Interviewer: The binder covers a mostly helical surface of hydrogenase maturation protease, where hydrophobic side chains lie among charged ones.

The target sequence is: MAVLIMGIGNYLMGDEGVGVHVAQRLAMEALPEGIDLLDGGTGGFFLMEYFENYPVVILIDATLDERPTGTIRIIEPRFAADFPRAMSTHDIGLRDLVEGLTILGKLPKIYLFAVSIAMVQPQQIELSPELEQGMPGLLEHVKTMAMNILKETAGQILA

The starting minibinder, 87 residues long, is: MNFKFLEEYFKGGLSKEEQRLAVFIVILAKKILENEEMKKFAIETFRELIKHFGKEKSKKALENLIKFVNDEELKDAFKFLYKYFFN

In silico complex, binder last:
């Protein structure tokens, strides 16, 4: 498997679940061979082995960063400090995972889609209207990136 | 907290599984030291860790880390987990 798309977040906390919603919606689509999909939820340290098993991981996660809701930044972190600070209160943070993976010598290439949110909505599955409005573009961008990475990997193998 | 001591710990010839287990335990110990909410999370996550790796491997890993670590706060967090699950 060449590329993993992993959605992270708390599905029951409204906009904090946006990464999980991305994973769930992509699961309704036919994705090319070589692109795997994971609803990572708030899975904690069990996610570490998925990072170990893929050369490229595309992450989608919410950030409380005071930007307009639905703002998307694509970050290519190389160190724990490159990740947004706190993304979830119930989980091993992405920073902790990167530290552990670095020590294990198993850190893959990571592309983080950091999706800005204004608040979490306790005990709510539904995303805010702002995130719903941006969802089609987000899904398309994630898919396009995964397919481009797959093409690059295939080209390198055949070359 | 830094993970530099784990580099020395791994030089003891640990398997890949043992290295991963040690990293997981250290991460959970950090959460115990953060606040009460994270401490509760760490306890429940360690319970799942025991189910995944087995009781004996988890107990041994924790015992070995307690013997190896010099940081007193981190050692206390390891001892807390040990007492909670194995005493």
């Amino acid at each position: 498997m060449a590329v993993l798309i992993m959605g992270i977040g708390n599905y029951l906390m409204g906009d904090e679940g946006v990464g999980v919603h991305v994973a769930q919606r992509l699961a309704m689509e036919a994705l090319p061979e070589g692109i795997d999909l994971l609803d990572g939820g708030t899975g904690g340290f069990f996610l570490m082995e998925y990072f170990e098993n893929y050369p490229v991981v595309i992450l989608i996660d919410a950030t409380l960063d005071e930007r307009p809701t639905g703002t998307i930044r694509i970050i290519e972190p190389r160190f724990a400090a490159d990740f947004p600070r706190a993304m979830s209160t119930h989980d091993i943070g992405l920073r902790d995972l990167v530290e552990g993976l670095t020590i294990l010598g198993k850190l893959p290439k990571i592309y983080l889609f950091a999706v800005s949110i204004a608040m979490v909505q306790p005990q709510q599955i539904e995303l805010s209207p702002e995130l719903e409005q941006g969802m089609p573009g987000l899904l398309e961008h994630v898919k396009t990136m995964a397919m481009n990475i797959l093409k690059e990997t295939a080209g390198q193998i055949l070359a | 907290m830094n993970f530099k001591f784990l580099e020395e710990y791994f030089k003891g010839g640990l398997s890949k599984e043992e290295q991963r287990l040690a990293v997981f335990i250290v991460i959970l110990a950090k959460k115990i030291l953060e606040n009460e909410e994270m401490k509760k999370f760490a306890i429940e996550t360690f319970r799942e860790l025991i189910k995944h790796f087995g009781k004996e491997k988890s107990k041994k890993a924790l015992e070995n880390l307690i013997k190896f670590v010099n940081d007193e706060e981190l050692k206390d967090a390891f001892k807390f987990l040990y007492k909670y699950f194995f005493n």

How do they meet?

Designer: The binder's second helix runs across the target from F45 and M48 to D96 and L104, flanked by its first and third helices. All structures here are predicted, and each outcome comes from comparing computed interfaces, with nothing measured. Each candidate is made from the best design so far, called the template.

Interviewer: Binder V23 sits against target M48, G100 and L104. What does V23H do?

Designer: Predicted binding is far weaker, and the model cannot place the binder reliably. Histidine is probably too bulky and polar for this close hydrophobic fit.

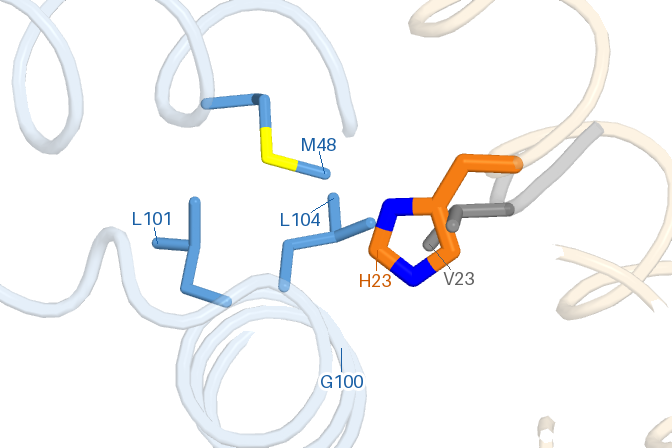
V23H beside target M48, G100, L101 and L104, with the old side chain gray, the new one orange and target residues blue. The close-ups each come from a single predicted structure, whose polar contacts are dashed; only those that persist from model to model count as bonds in the text.

Interviewer: And V23N, at the same spot?

Designer: It ranks far lower, again with no dependable pose. Asparagine is close to valine in size, which suggests that burying a polar group here is costly in itself.

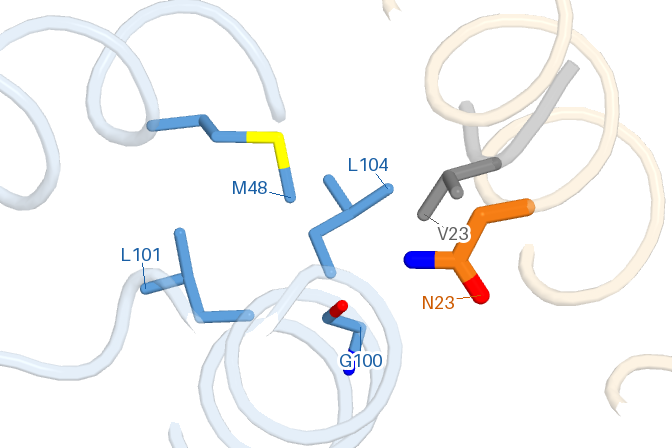
V23N with target M48, G100, L101 and L104.

Interviewer: In the binder's third helix, F41 rests on target loop residues H90 and D91. How does F41K fare?

Designer: The calculation favors it, and it becomes the template. The lysine has no lasting contact, but the binder shifts, bringing its R20 to target L104 and its V23 to target I103 while other contacts lapse. Lysine may suit this polar, acidic neighborhood better than an aromatic ring.

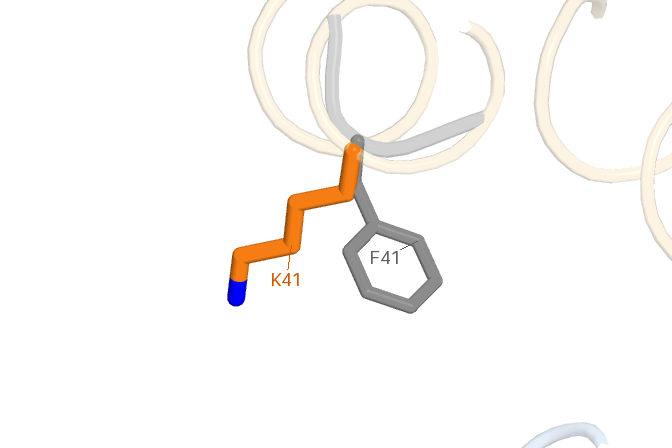
F41K, with the old binder superimposed on the new pose and no target residue near enough to draw.

Interviewer: Binder Q19 grazes target L104, and binder F53 lies against target F45 and M48. What about Q19L with F53L?

Designer: The rank is about the same, so neither is kept. L19 still grazes its partner, and L53 only brushes target F45 and F46. The pose moves, and binder R20 reaches target F45 and E49, perhaps offsetting the lost ring.

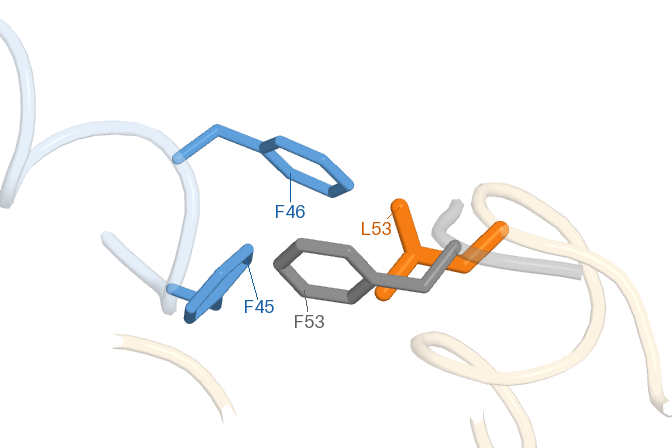
F53L near target F45 and F46, with the old binder overlaid on the new pose.

Interviewer: Q19I changes that lightly touching glutamine again, alongside E44S at a third-helix position with no regular partner. What happens?

Designer: Predicted binding hardly changes, and the template stays. I19 merely skims target L104 and S44 remains free, so both seem peripheral.

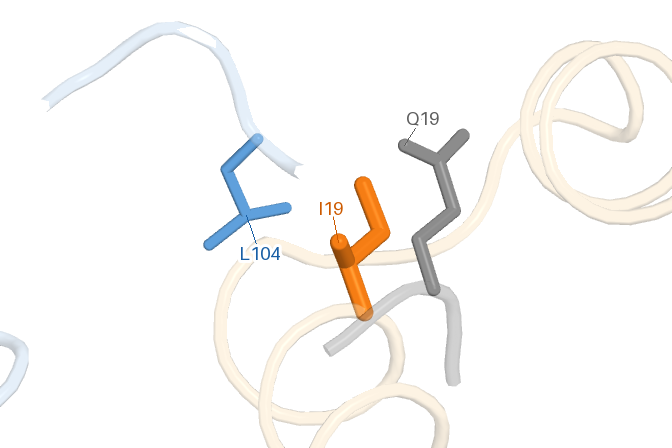
Q19I beside target L104.

Interviewer: Binder K16, in the second helix, has no stable contact in this template, while binder L49 touches target F45. What of K16N with L49Y?

Designer: That candidate ranks about level and is set aside. N16 hydrogen-bonds to target K106, and Y49 covers target F45 and F46. The binder also shifts and loses packing elsewhere, which may cancel those additions.

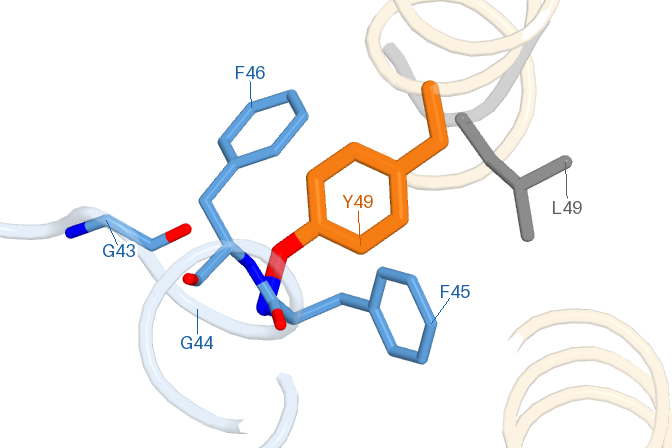
L49Y with target G43, G44, F45 and F46, the old binder superimposed on the new pose.

Interviewer: F3, in the binder's opening loop, leans on target I103. How does F3N compare?

Designer: The calculation has no real preference, so F3 stays. Asparagine still touches target I103, suggesting that this contact does not require a ring.

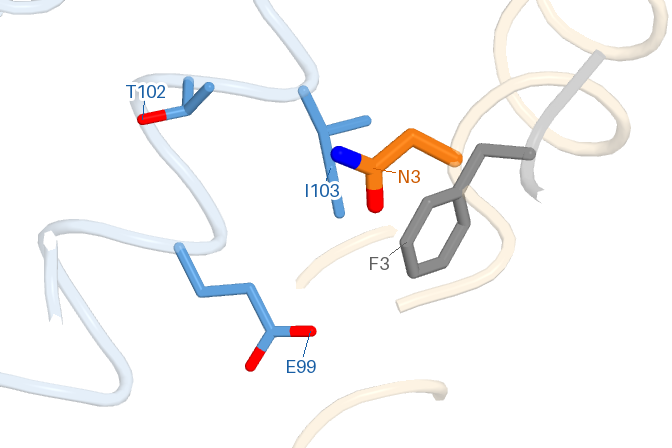
F3N near target E99, T102 and I103.

Interviewer: K16S and E44L both replace residues without a steady partner. What is the result?

Designer: The rank barely moves, and neither carries forward. The new side chains do not engage the target either, which is probably why.

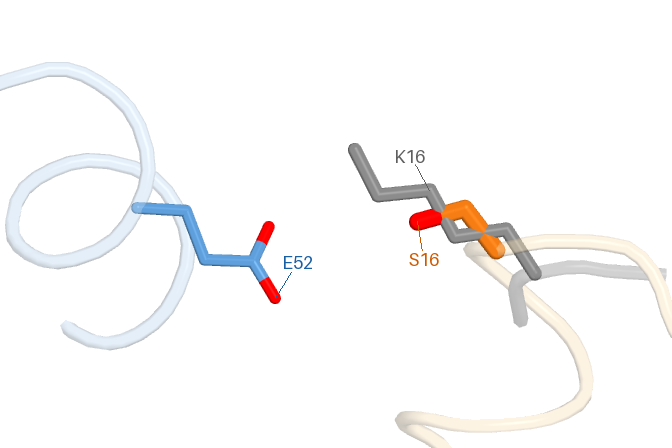
K16S near target E52.

Interviewer: Back at the loop contact with target I103, what does F3M do?

Designer: It leaves predicted binding much the same and is not retained. Methionine lies against target E99 and I103, apparently an even trade for phenylalanine.

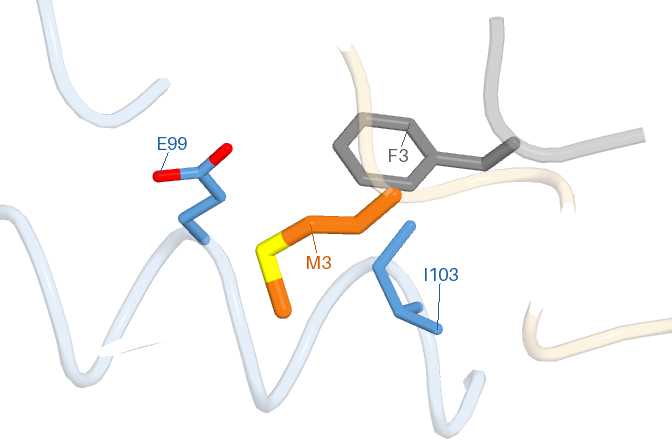
F3M with target E99 and I103.

Interviewer: Binder V23 now nestles against target G100, I103 and L104. What about V23A?

Designer: It is predicted to weaken binding, so valine stays. Of those partners, alanine keeps only L104. It probably underfills the space over the target's glycine, although its nonpolar side chain costs less than histidine or asparagine did in the starting design.

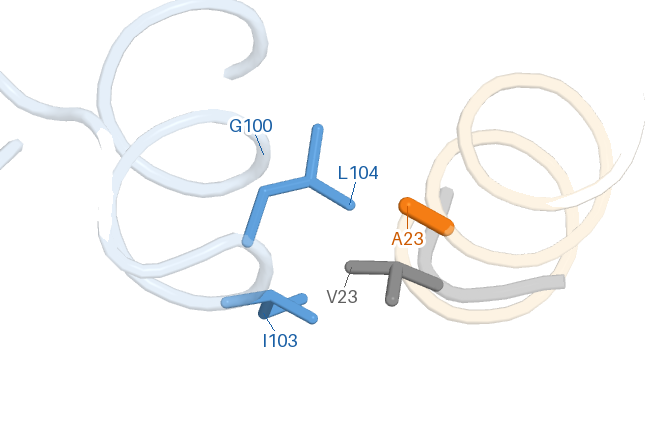
V23A beside target G100, I103 and L104.

Interviewer: Binder F24 spans target F45, M48, D96, L97 and G100. What if F24S comes with K16R, at the unengaged lysine?

Designer: The pair ranks about even, leaving the template in place. S24 retains only target F45, while R16 forms a salt bridge with target E52 and both touches target L104 and hydrogen-bonds to its backbone. A gain may be balancing a loss, but neither mutation appears alone.

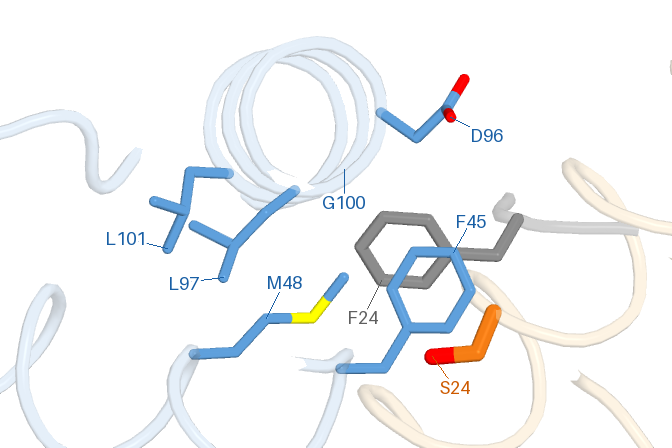
F24S with target F45, M48, D96, L97, G100 and L101.

Interviewer: F3Y adds a hydroxyl to the ring resting on target I103. Does that matter?

Designer: Predicted binding is stronger, and this becomes the template. Y3 keeps that contact and hydrogen-bonds to target E99, which also gains a salt bridge from binder K30. Tyrosine plausibly offers both reach and a hydrogen-bond donor, a combination that phenylalanine, asparagine and methionine lack.

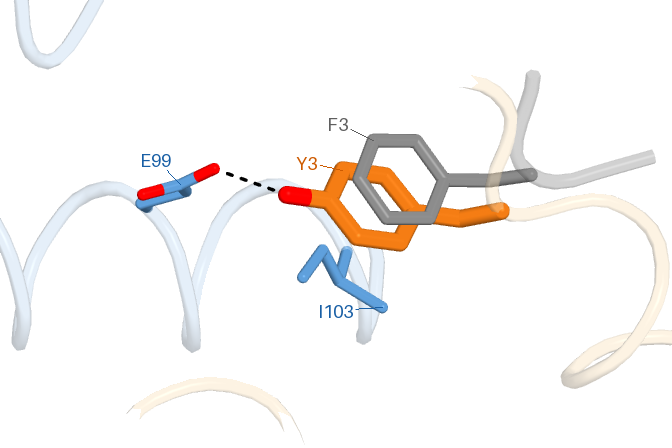
F3Y beside target E99 and I103.

Interviewer: L6, in the binder's first helix, just reaches target I103, and binder F24 now contacts target F45 and M48. How do L6W and F24M do together?

Designer: They rank higher, and both enter the template. W6 settles against target I103, and M24 touches target F45, F46 and M48. Binder I27 and L28 also reach target F45, though Y3 loses its hydrogen bond. Flexible methionine may let the helix fit more closely, but this candidate cannot separate the two mutations.

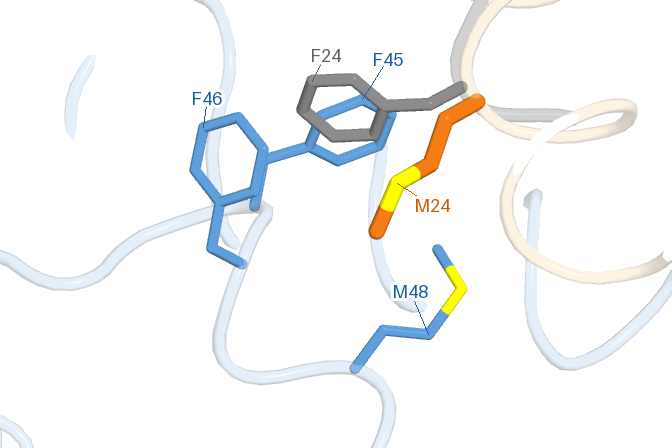
F24M with target F45, F46 and M48.

Interviewer: Binder I27 lies against target F45, D96 and E99. What does I27K do?

Designer: By the model, that candidate is far less likely to bind, and it is dropped. There is no trustworthy pose to inspect. Despite the nearby acids, this position probably needs nonpolar packing and cannot accommodate a partly buried charge.

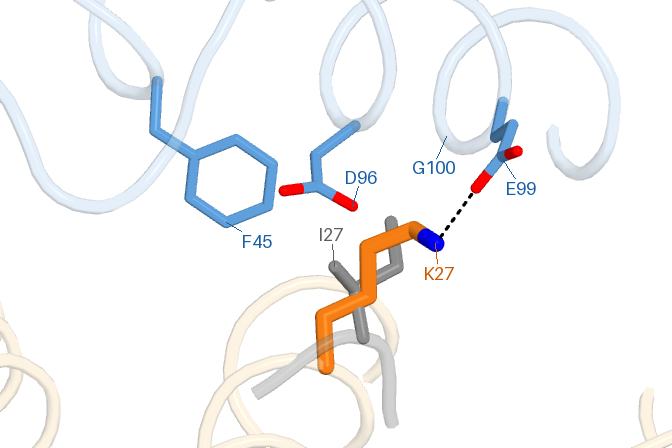
I27K near target F45, D96, E99 and G100.

Interviewer: Binder W6 rests on target I103, and binder K16 now sits near the similarly charged target K106. What about W6L with K16E?

Designer: The pair is favored by the calculation and carried forward. E16 makes a salt bridge with target K106, although it also lies near the acidic target E52. L6 only brushes target I103, and Y3 regains its hydrogen bond to target E99. Turning repulsion into attraction is a likely contributor, but removing the tryptophan may help too.

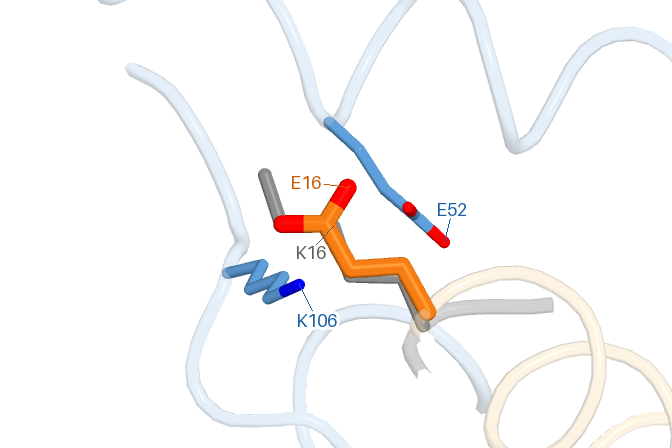
K16E with target E52 and K106.

Interviewer: Which design ranks highest overall?

Designer: That last candidate, which ranks far above the start. It carries F3Y, K16E, F24M and F41K, with leucine back at position 6, and its interface is predicted with confidence.

Its sequence is: MNYKFLEEYFKGGLSEEEQRLAVMIVILAKKILENEEMKKKAIETFRELIKHFGKEKSKKALENLIKFVNDEELKDAFKFLYKYFFN

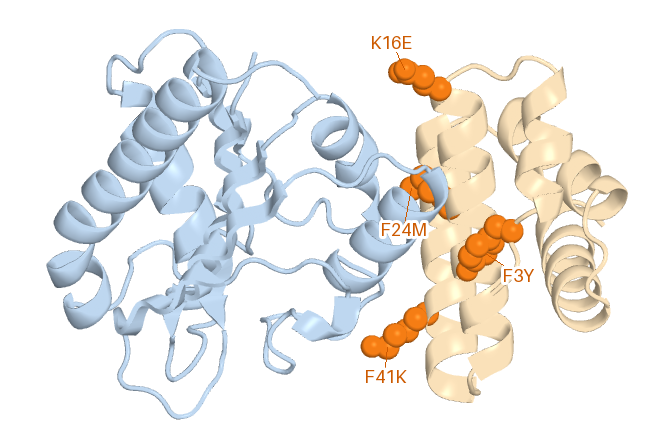
The whole final complex, with the target pale blue, the binder pale orange and side chains that differ from the start as orange spheres.

Interviewer: What does this target want from a binder?

Designer: The predictions favor a nonpolar face on the binder's second helix: V23 against target G100, I103 and L104, and M24, I27 and L28 around target F45. The third helix covers target F46.

Around that core, they favor polar partners: binder Y3 for target E99, binder E16 for target K106, and lysine over phenylalanine at position 41, near target D91. The support for E16 and M24 comes only from paired mutations. Binder R20, K30 and K31 also form modelled salt bridges with the target's acids, though no candidate varies them.

The mutations at binder positions 19 and 44, all made in pairs, show little effect. What the predictions disfavor most is a polar side chain at 23 or a positive charge at 27, followed by shrinking V23 to alanine.